# Reading a Binder Interface on a DUF424 Family Protein

## The surface being covered

The target is a DUF424 family protein from Infirmifilum, and the binder covers one broad face of it. Much of that face is greasy: L16, V36, F99 and V101 lie on strands, with F42 and F43 on a neighbouring helix. Around them sit positive side chains (R33, R35, K37, K100), the ring of Y14 and a lone acid, D63.

Target sequence: MRRIAVKVHTSGQYTLLAMCDEDLLGKEVNHGRVRVKFTEGFFGDNLLDPDSPELDAMLARADSITAFGRTCVERLARTFPSVSEAMIEVGGIPHVQIFKVPFE

The binder is an 86-residue minibinder. Its first helix lies across the greasy strands, the loop after the helix runs beside R35 and K37, and its last strand pairs with the target strand from Q97 to V101.

Starting binder sequence: SEEEEERLVELMELFMEILQKSGQLEELEGYELESVRARRTDDGEYILRMTYNRNGTKVEFQAVVDSPEIDEDGNVVFTLRELELQ

Predicted structure:
């Protein structure tokens, strides 16, 4: 069973959940002129089972979600079905960035 | 809507701020975010232009986001389709 790294970042009352597949930690990829680094500083060293209730709570509470890796994207597609169509590749890595805007 | 656009701009600003503070976006080291502007397309996407400045030298990120669903809590869920450093 593959695990995922997670970290919640805050700015005031806003939260960003950063998550990536465990096997990405320590790696880097390039996407055009941008380098993405899979650091513990951004993605954390907290490793969770993708089916963890803790992850369920984090996904529900987050205002934004940054996800890299096949396991992370597949997990997100279960909560946000449109993710399967919205997924892009960054340096060959599946990626989804979600912003939740309250409907009003 | 105008409220939706304003909230999306705010979320993008916070996202970029967190990335910079976390050591991501080394390409923007020394740059400060000057503005985020949004334009909605006829297809319902948003094009966001983020202008950064370092001592008069400017660079720009462009992001394209789409709103493919509304979640169980009634939030419009935007997903990033493109992010490019110009």

Every structure here is modelled, and every effect on binding comes from a computed interface score, not an experiment. Each mutant is built on the parent, the best design so far, and replaces it only if predicted to bind better.

## The helix over the sheet

I18 sits on the binder's helix, its greasy side chain against target residues H9 and L16. The substitution I18S puts a small, polar side chain there. True or false: with I18S, the binder no longer binds the target as well as the parent?

True; it is predicted to bind less well, so the parent stays. S18 still touches H9 but loses L16, and F15 of the binder lets go of L16 too. Lost greasy contact is the likely reason.

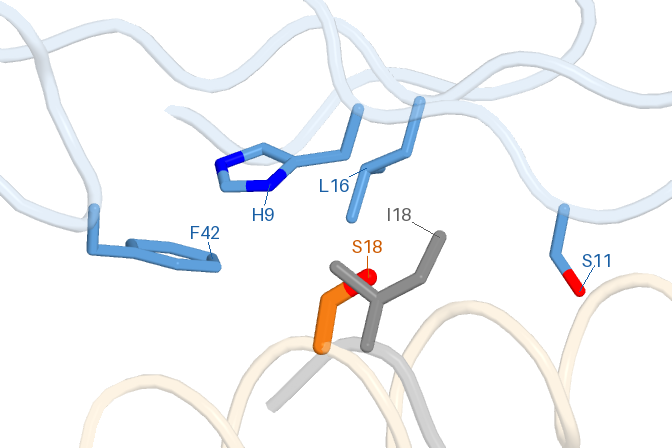
I18S on the binder, with target residues H9, S11, L16 and F42; the old side chain is gray, the new one orange and the target blue. The close-ups each come from a single predicted structure, whose polar contacts are dashed; some don't hold up in repeat predictions, and the text doesn't count them.

The next mutant is L14K/I18L/Q24I. L14 lies against Y14, and I18 against H9 and L16. Q24, in the loop after the helix, hydrogen-bonds through its side chain to the backbone of K37 and touches F42. If it isn't too much trouble, could you say whether L14K/I18L/Q24I is likely to hurt the interaction with the target?

Yes, it is predicted to hurt it badly, and the parent is kept. Yet K14 still reaches Y14, L18 touches more than I18 did, and I24 meets V36, F42 and F43. The contacts don't explain so large a drop, and the three substitutions can't be told apart.

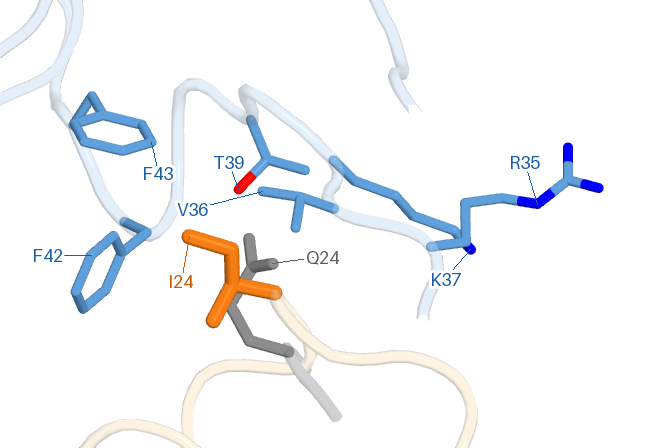
Q24I on the binder, beside target residues V36, K37, F42 and F43.

F15 points from the middle of the helix into L16, Q97 and F99, while E26 in the loop forms a salt bridge with K37. Does F15E/E26G weaken the interaction between the binder and the target?

Yes, the predicted interaction weakens greatly, and the parent holds. The model no longer places either new residue with confidence. One substitution puts a negative charge in a greasy pocket and the other removes a negative charge beside a lysine; either could plausibly contribute.

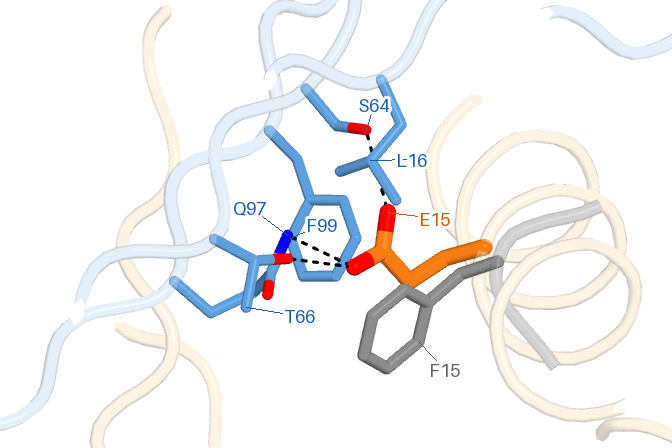
F15E on the binder, with target residues L16, T66, Q97 and F99.

Now E4A/F15L/L80E. E4, near the start of the helix, only grazes V101; F15 fills the same pocket as before; L80, on the last strand, lies on Q97 and shares a backbone-to-backbone hydrogen bond with it. True or false: with E4A/F15L/L80E, the binder no longer binds as well as the parent?

True; it is expected to bind far less well, and the parent remains. L15 keeps all of F15's partners, but E80 loses its hold on Q97, backbone pairing included. That lost pairing probably matters, though the mutant doesn't isolate it.

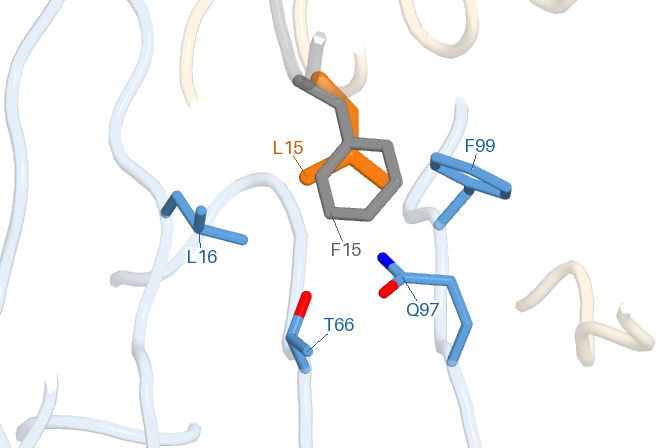
F15L on the binder, with target residues L16, T66, Q97 and F99.

## The paired strand

F78 sits on the binder's last strand, its backbone hydrogen-bonded to that of F99 and its ring against V101. The substitution F78Y adds one hydroxyl to that ring. If it isn't too much trouble, could you say whether F78Y is likely to hurt the interaction?

Yes, a large loss is predicted, and the parent stands. Y78 keeps both contacts, and the only recorded loss is nearby, where V76 lets go of F103. The polar hydroxyl may be poorly accommodated, but the contacts alone don't show why the penalty is so large.

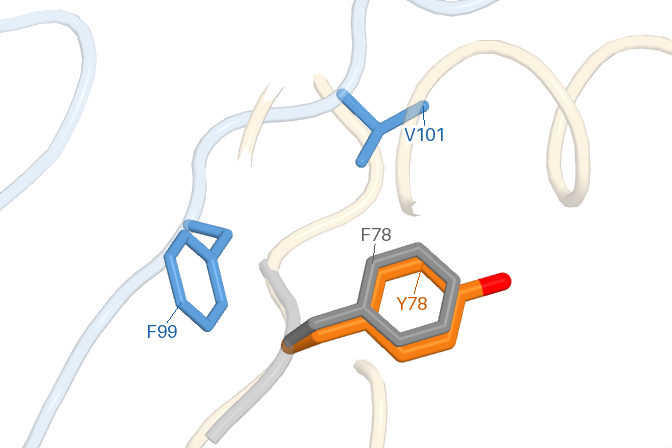
F78Y on the binder, with target residues F99 and V101.

In E26G/L80Y, the loop loses E26 and its salt bridge to K37, while L80, paired with Q97, becomes a larger aromatic residue. Does E26G/L80Y weaken the interaction between binder and target?

Yes, much weaker binding is predicted, so the parent is unchanged. Y80 keeps the pairing and even adds F99. G26 just brushes R35, and neighbouring E27 drops its hydrogen bond to R35's backbone. The loss of negative charge in the loop is a reasonable suspect, but L80Y can't be cleared.

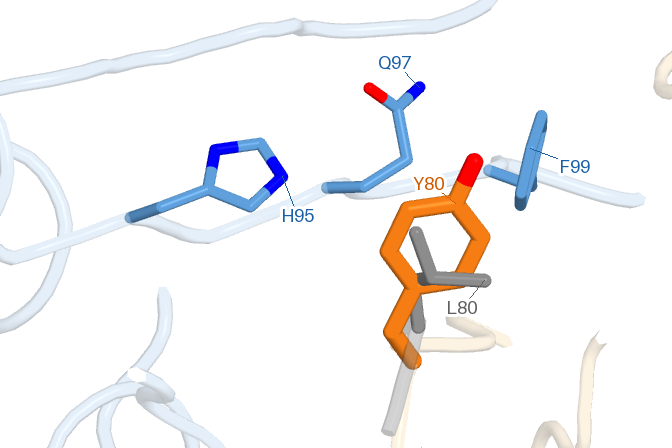
L80Y on the binder, with target residues H95, Q97 and F99.

## The loop and the helix face

Back to Q24, whose side chain hydrogen-bonds to K37's backbone and touches K37 and F42. Q24M swaps that polar side chain for a long, flexible, greasy one. True or false: with Q24M, the binder no longer binds the target as well as the parent?

False; it is predicted to bind better, and Q24M is carried into the new parent. M24 now touches F42, F43 and F68, and its backbone pairs with K37's. A greasy side chain probably suits this cluster of phenylalanines better than a polar one.

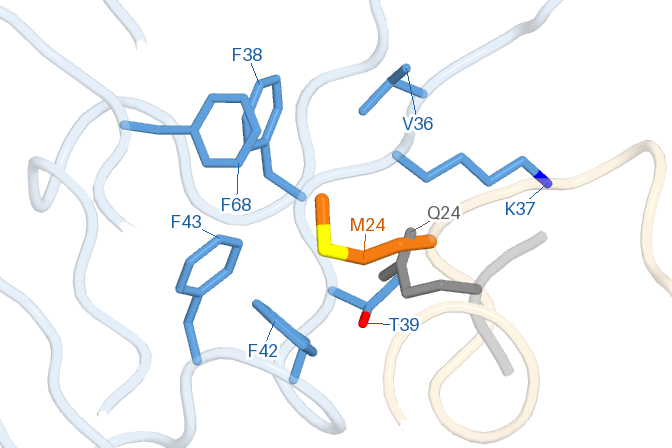
Q24M on the binder, with target residues V36, K37, F42, F43 and F68.

In this parent, L8 on the helix lies against F99 and V101, and I18 touches H9, L16 and F42. E69, in a loop near the binder's last strand, touches F80 and hydrogen-bonds to S82. If it isn't too much trouble, could you say whether L8A/I18T/E69N is likely to hurt the interaction?

Yes, it is predicted to do serious harm, and the parent keeps its place. A8 reaches nothing lasting, T18 keeps only F42, and N69 just grazes S82. Each residue gives up contact, so the loss probably reflects shrunken side chains, in shares that can't be assigned.

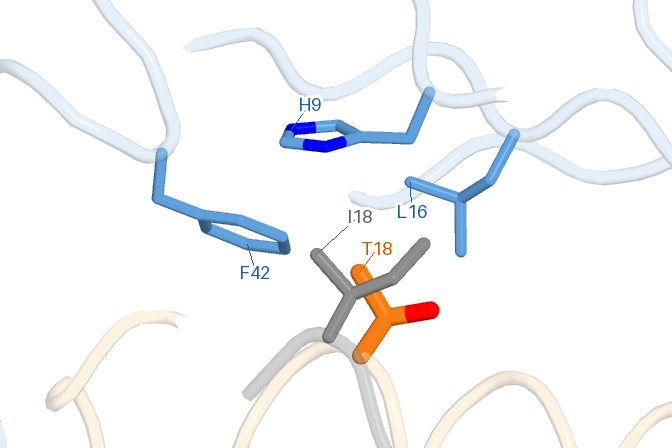
I18T on the binder, with target residues H9, L16 and F42.

E10 is on the helix, hydrogen-bonded to Y14 and lying against it; I18 still touches H9, L16 and F42. The mutant E10R/I18S changes both. Does E10R/I18S weaken the interaction between the binder and the target?

No, the interaction is predicted to tighten, and both substitutions join the parent. R10 still lies along Y14, S18 keeps H9 and F42, and L14 gains H9 and T10. I18S alone was predicted to hurt the starting design, so its effect may depend on its surroundings. R10 may be responsible, but no mutant tests it alone.

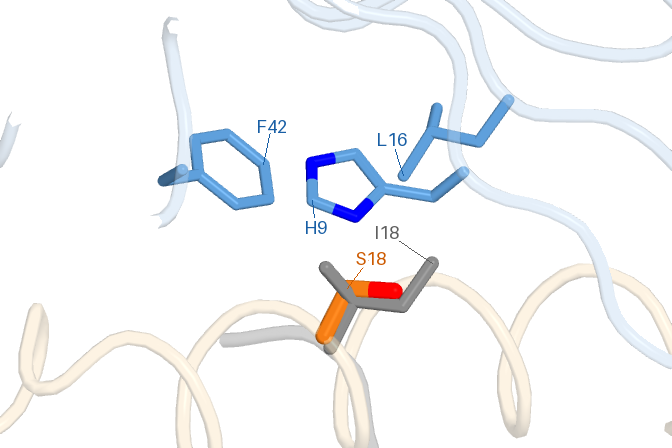
I18S on the binder, with target residues H9, L16 and F42.

## From the acid to the strand ends

R7, near the start of the helix, forms a salt bridge with D63 and hydrogen-bonds to K100's backbone. E69 holds S82, and L80 pairs with Q97. True or false: with R7Q/E69D/L80F, the binder no longer binds as well as the parent?

True; far weaker binding is predicted, and the parent survives. None of the three new residues is placed with confidence. Q7 has no charge to offer D63, which probably costs something, but the other two substitutions may cost as much.

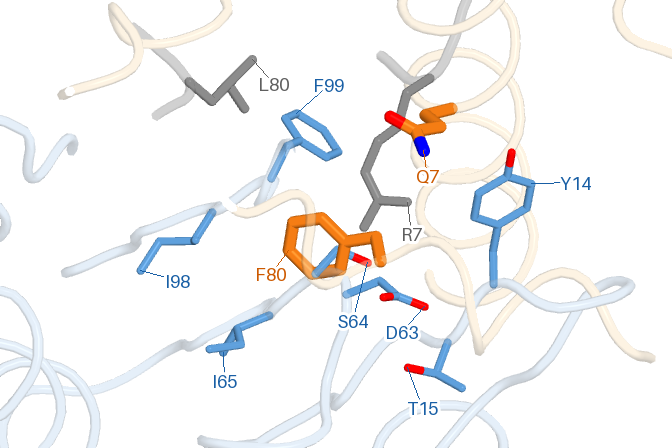
R7Q and L80F laid onto the earlier design's pose, with target residues Y14, D63, I98 and F99.

V65, on a binder strand, rests against F99. L85, at the end of the last strand, touches R33 and V34 and hydrogen-bonds to R33 through its own backbone. If it isn't too much trouble, could you say whether V65E/L85V is likely to hurt the interaction?

Yes, a large loss is predicted, and the parent persists. Both positions lose lasting contact and the whole binder shifts, with L8 slipping off F99. A charge placed against a phenylalanine is a likely contributor, though L85V may share the blame.

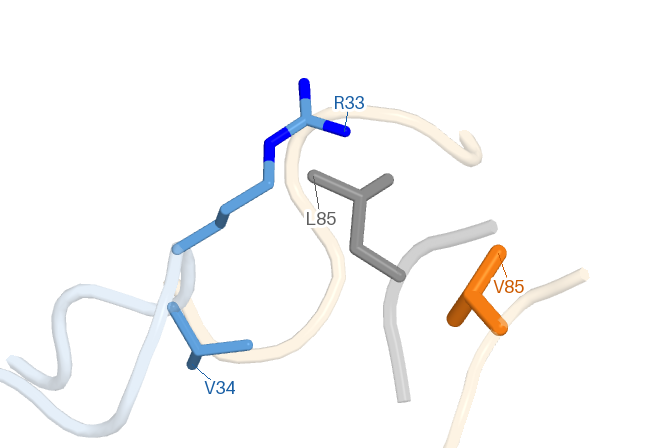
L85V on the binder, with target residues R33 and V34.

F15 now touches L16, T66, Q97 and F99; L80 and L85 keep their places on the last strand. Does F15I/L80I/L85H weaken the interaction between the binder and the target?

Yes, the interaction is predicted to be far weaker, and the parent carries on. The model can't settle any of the three residues. I15 is smaller than F15 and has no ring, so a poorly filled pocket is possible, but nothing separates it from the two strand substitutions.

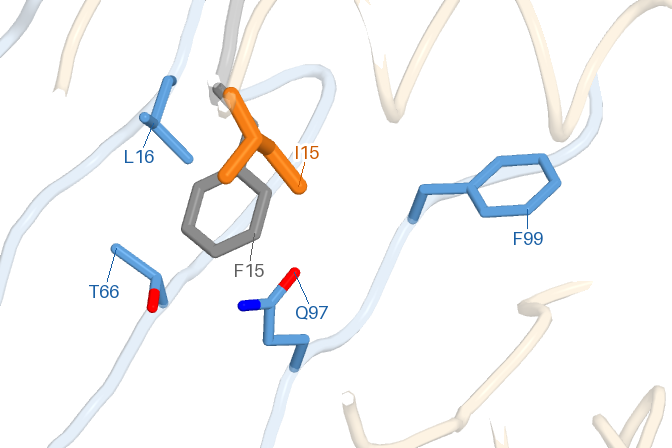
F15I on the binder, with target residues L16, T66, Q97 and F99.

L11, on the helix, touches Y14 and F99, while L83, on the last strand, scarcely meets H31. True or false: with L11F/L83Y, the binder no longer binds as well as the parent?

True; it is predicted to bind much less well, so the parent remains. The new rings do find partners: F11 adds D63, and Y83 reaches I88 and H95. But R7 loses its salt bridge to D63 and its hydrogen bond to K100. The bulkier F11 may crowd R7, an inference the pair can't confirm.

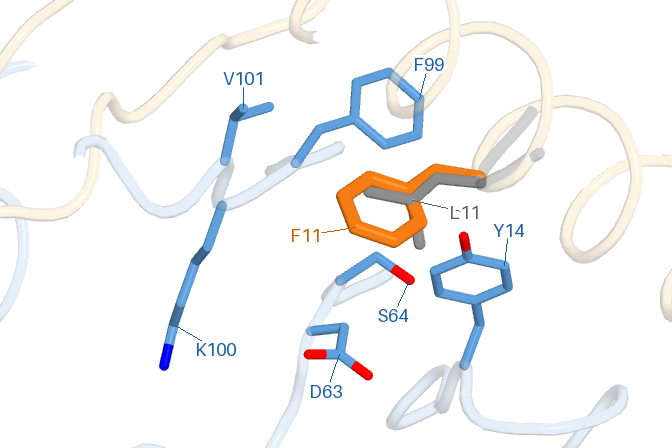
L11F on the binder, with target residues Y14, D63, F99 and K100.

E26 lies against R35 and K37, its backbone paired with R35's. E26I tests this position alone. If it isn't too much trouble, could you say whether it is likely to hurt the interaction?

Yes, it is predicted to hurt it severely, and the parent is retained. I26 has no dependable placement. Greasy isoleucine can't answer two positive charges as glutamate can, which probably explains much of the loss.

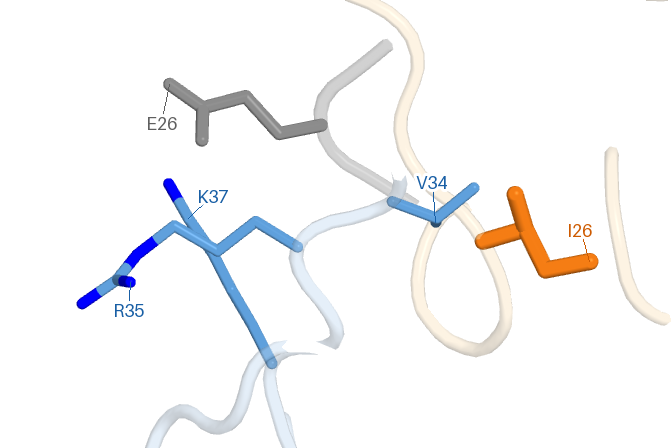
E26I laid onto the earlier design's pose, with target residues V34, R35 and K37.

## The end of the helix and its greasy center

S22, at the helix's end, touches G41 and F42, and its backbone hydrogen-bonds to T39. Q86, the last residue, makes a backbone hydrogen bond to R33. Does S22T/Q86F weaken the interaction between binder and target?

Yes, weaker binding is predicted, and the parent stays. T22 keeps every contact of S22, whereas F86 loses its hydrogen bond and only skims R33. That makes the chain end the likelier source, without proving it.

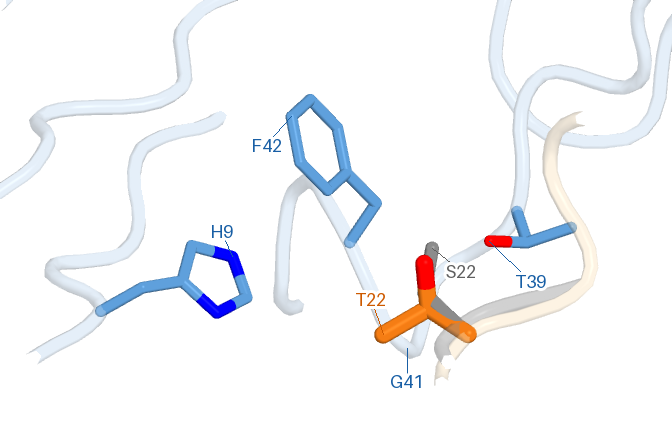
S22T on the binder, with target residues T39, G41 and F42.

L19, also on the helix, rests on F42. L19T makes the side chain smaller and more polar. True or false: with L19T, the binder no longer binds the target as well as the parent?

True; it is predicted to bind less well, and the parent is kept. T19 still touches F42, but F15 swings onto F42 and leaves F99. Threonine probably offers the ring a poorer greasy surface.

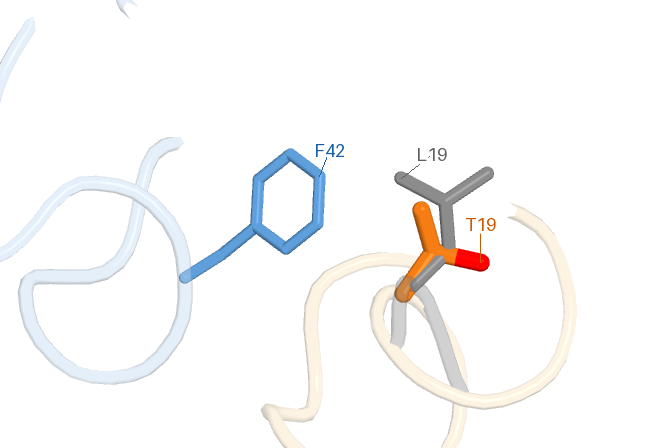
L19T on the binder, beside target residue F42.

F15 fills its pocket of L16, T66, Q97 and F99, and F78 pairs with F99 while touching F99 and V101. If it isn't too much trouble, could you say whether F15M/F78L is likely to hurt the interaction?

Yes, a large loss is predicted, and the parent stays in place. M15 keeps only Q97, and L78's backbone now pairs with Q97 instead of F99. Two aromatic rings are gone, and their absence probably matters, in unknown proportion.

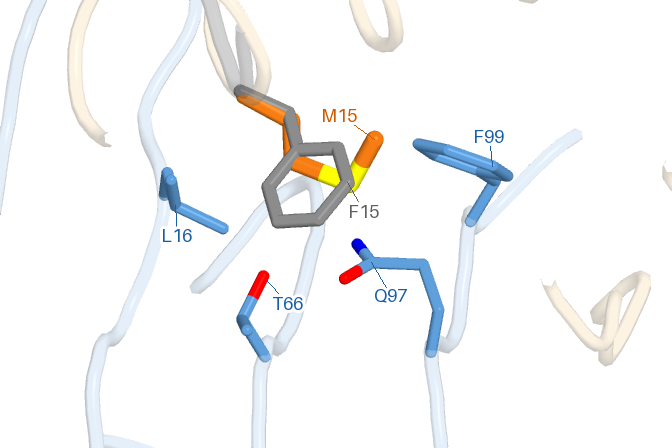
F15M on the binder, with target residues L16, T66, Q97 and F99.

In E4V/F15W/L83F, E4 touches V101, F15 fills its usual pocket and L83 scarcely meets H31. Does E4V/F15W/L83F weaken the interaction between the binder and the target?

No, the interaction is predicted to tighten, and all three substitutions are carried forward. V4 keeps V101, W15 adds hydrogen bonds to T66 and Q97, and F83's backbone hydrogen-bonds to H31. Tryptophan offers both a large ring and a polar group, which probably suits this mixed pocket, though the credit can't be divided.

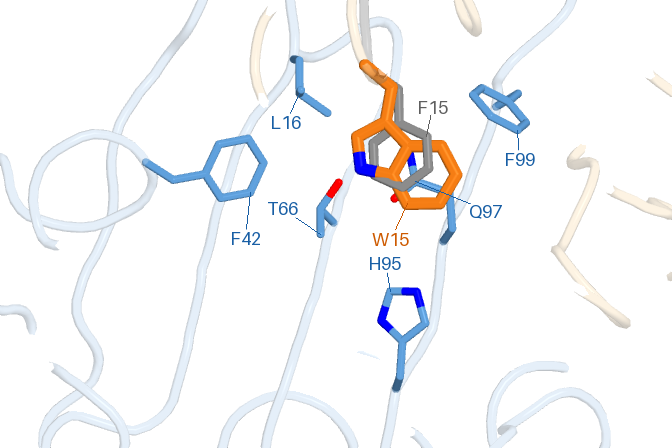
F15W on the binder, with target residues L16, T66, Q97 and F99.

This last mutant is the best design overall, predicted to bind far better than the start. It carries E4V, E10R, F15W, I18S, Q24M and L83F.

Final binder sequence: SEEVEERLVRLMELWMESLQKSGMLEELEGYELESVRARRTDDGEYILRMTYNRNGTKVEFQAVVDSPEIDEDGNVVFTLREFELQ

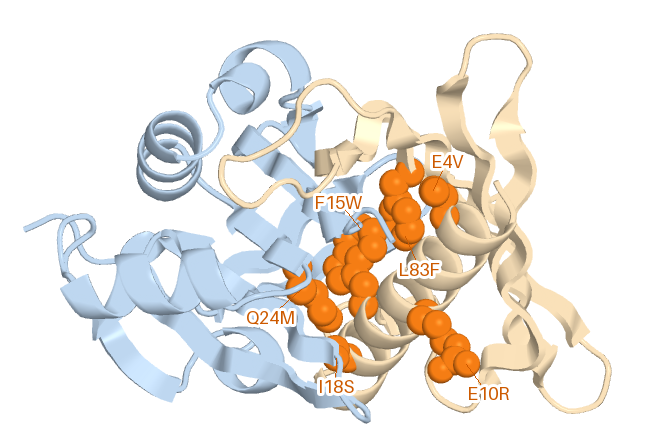
The whole final complex, target pale blue and binder pale orange, with the side chains that differ from the start as orange spheres.

## What this target wants from a binder

The predictions favor a greasy helix face with a large aromatic residue at position 15, against L16, Q97 and F99. Tryptophan appears in the best design, while mutants with glutamate, leucine, isoleucine or methionine there all fall, always alongside other substitutions. Leucine at 19 is favored over threonine for F42. Position 18 depends on context: serine is predicted to hurt alone but is accepted alongside R10.

In the loop, methionine at 24 suits the phenylalanine cluster better than glutamine. Glutamate at 26 is worth keeping beside R35 and K37: isoleucine fails alone, and glycine fails in both combinations. R7 is best left to face D63, though only a combined mutant changes it.

On the last strand, the predictions favor keeping F78, since even tyrosine costs a great deal. Leucine at 80 is the safe choice, as every mutant that changes it falls, though never alone. What to avoid, then, is charge against the greasy center, loss of charge beside the target's charged residues, and disturbance of the paired strand.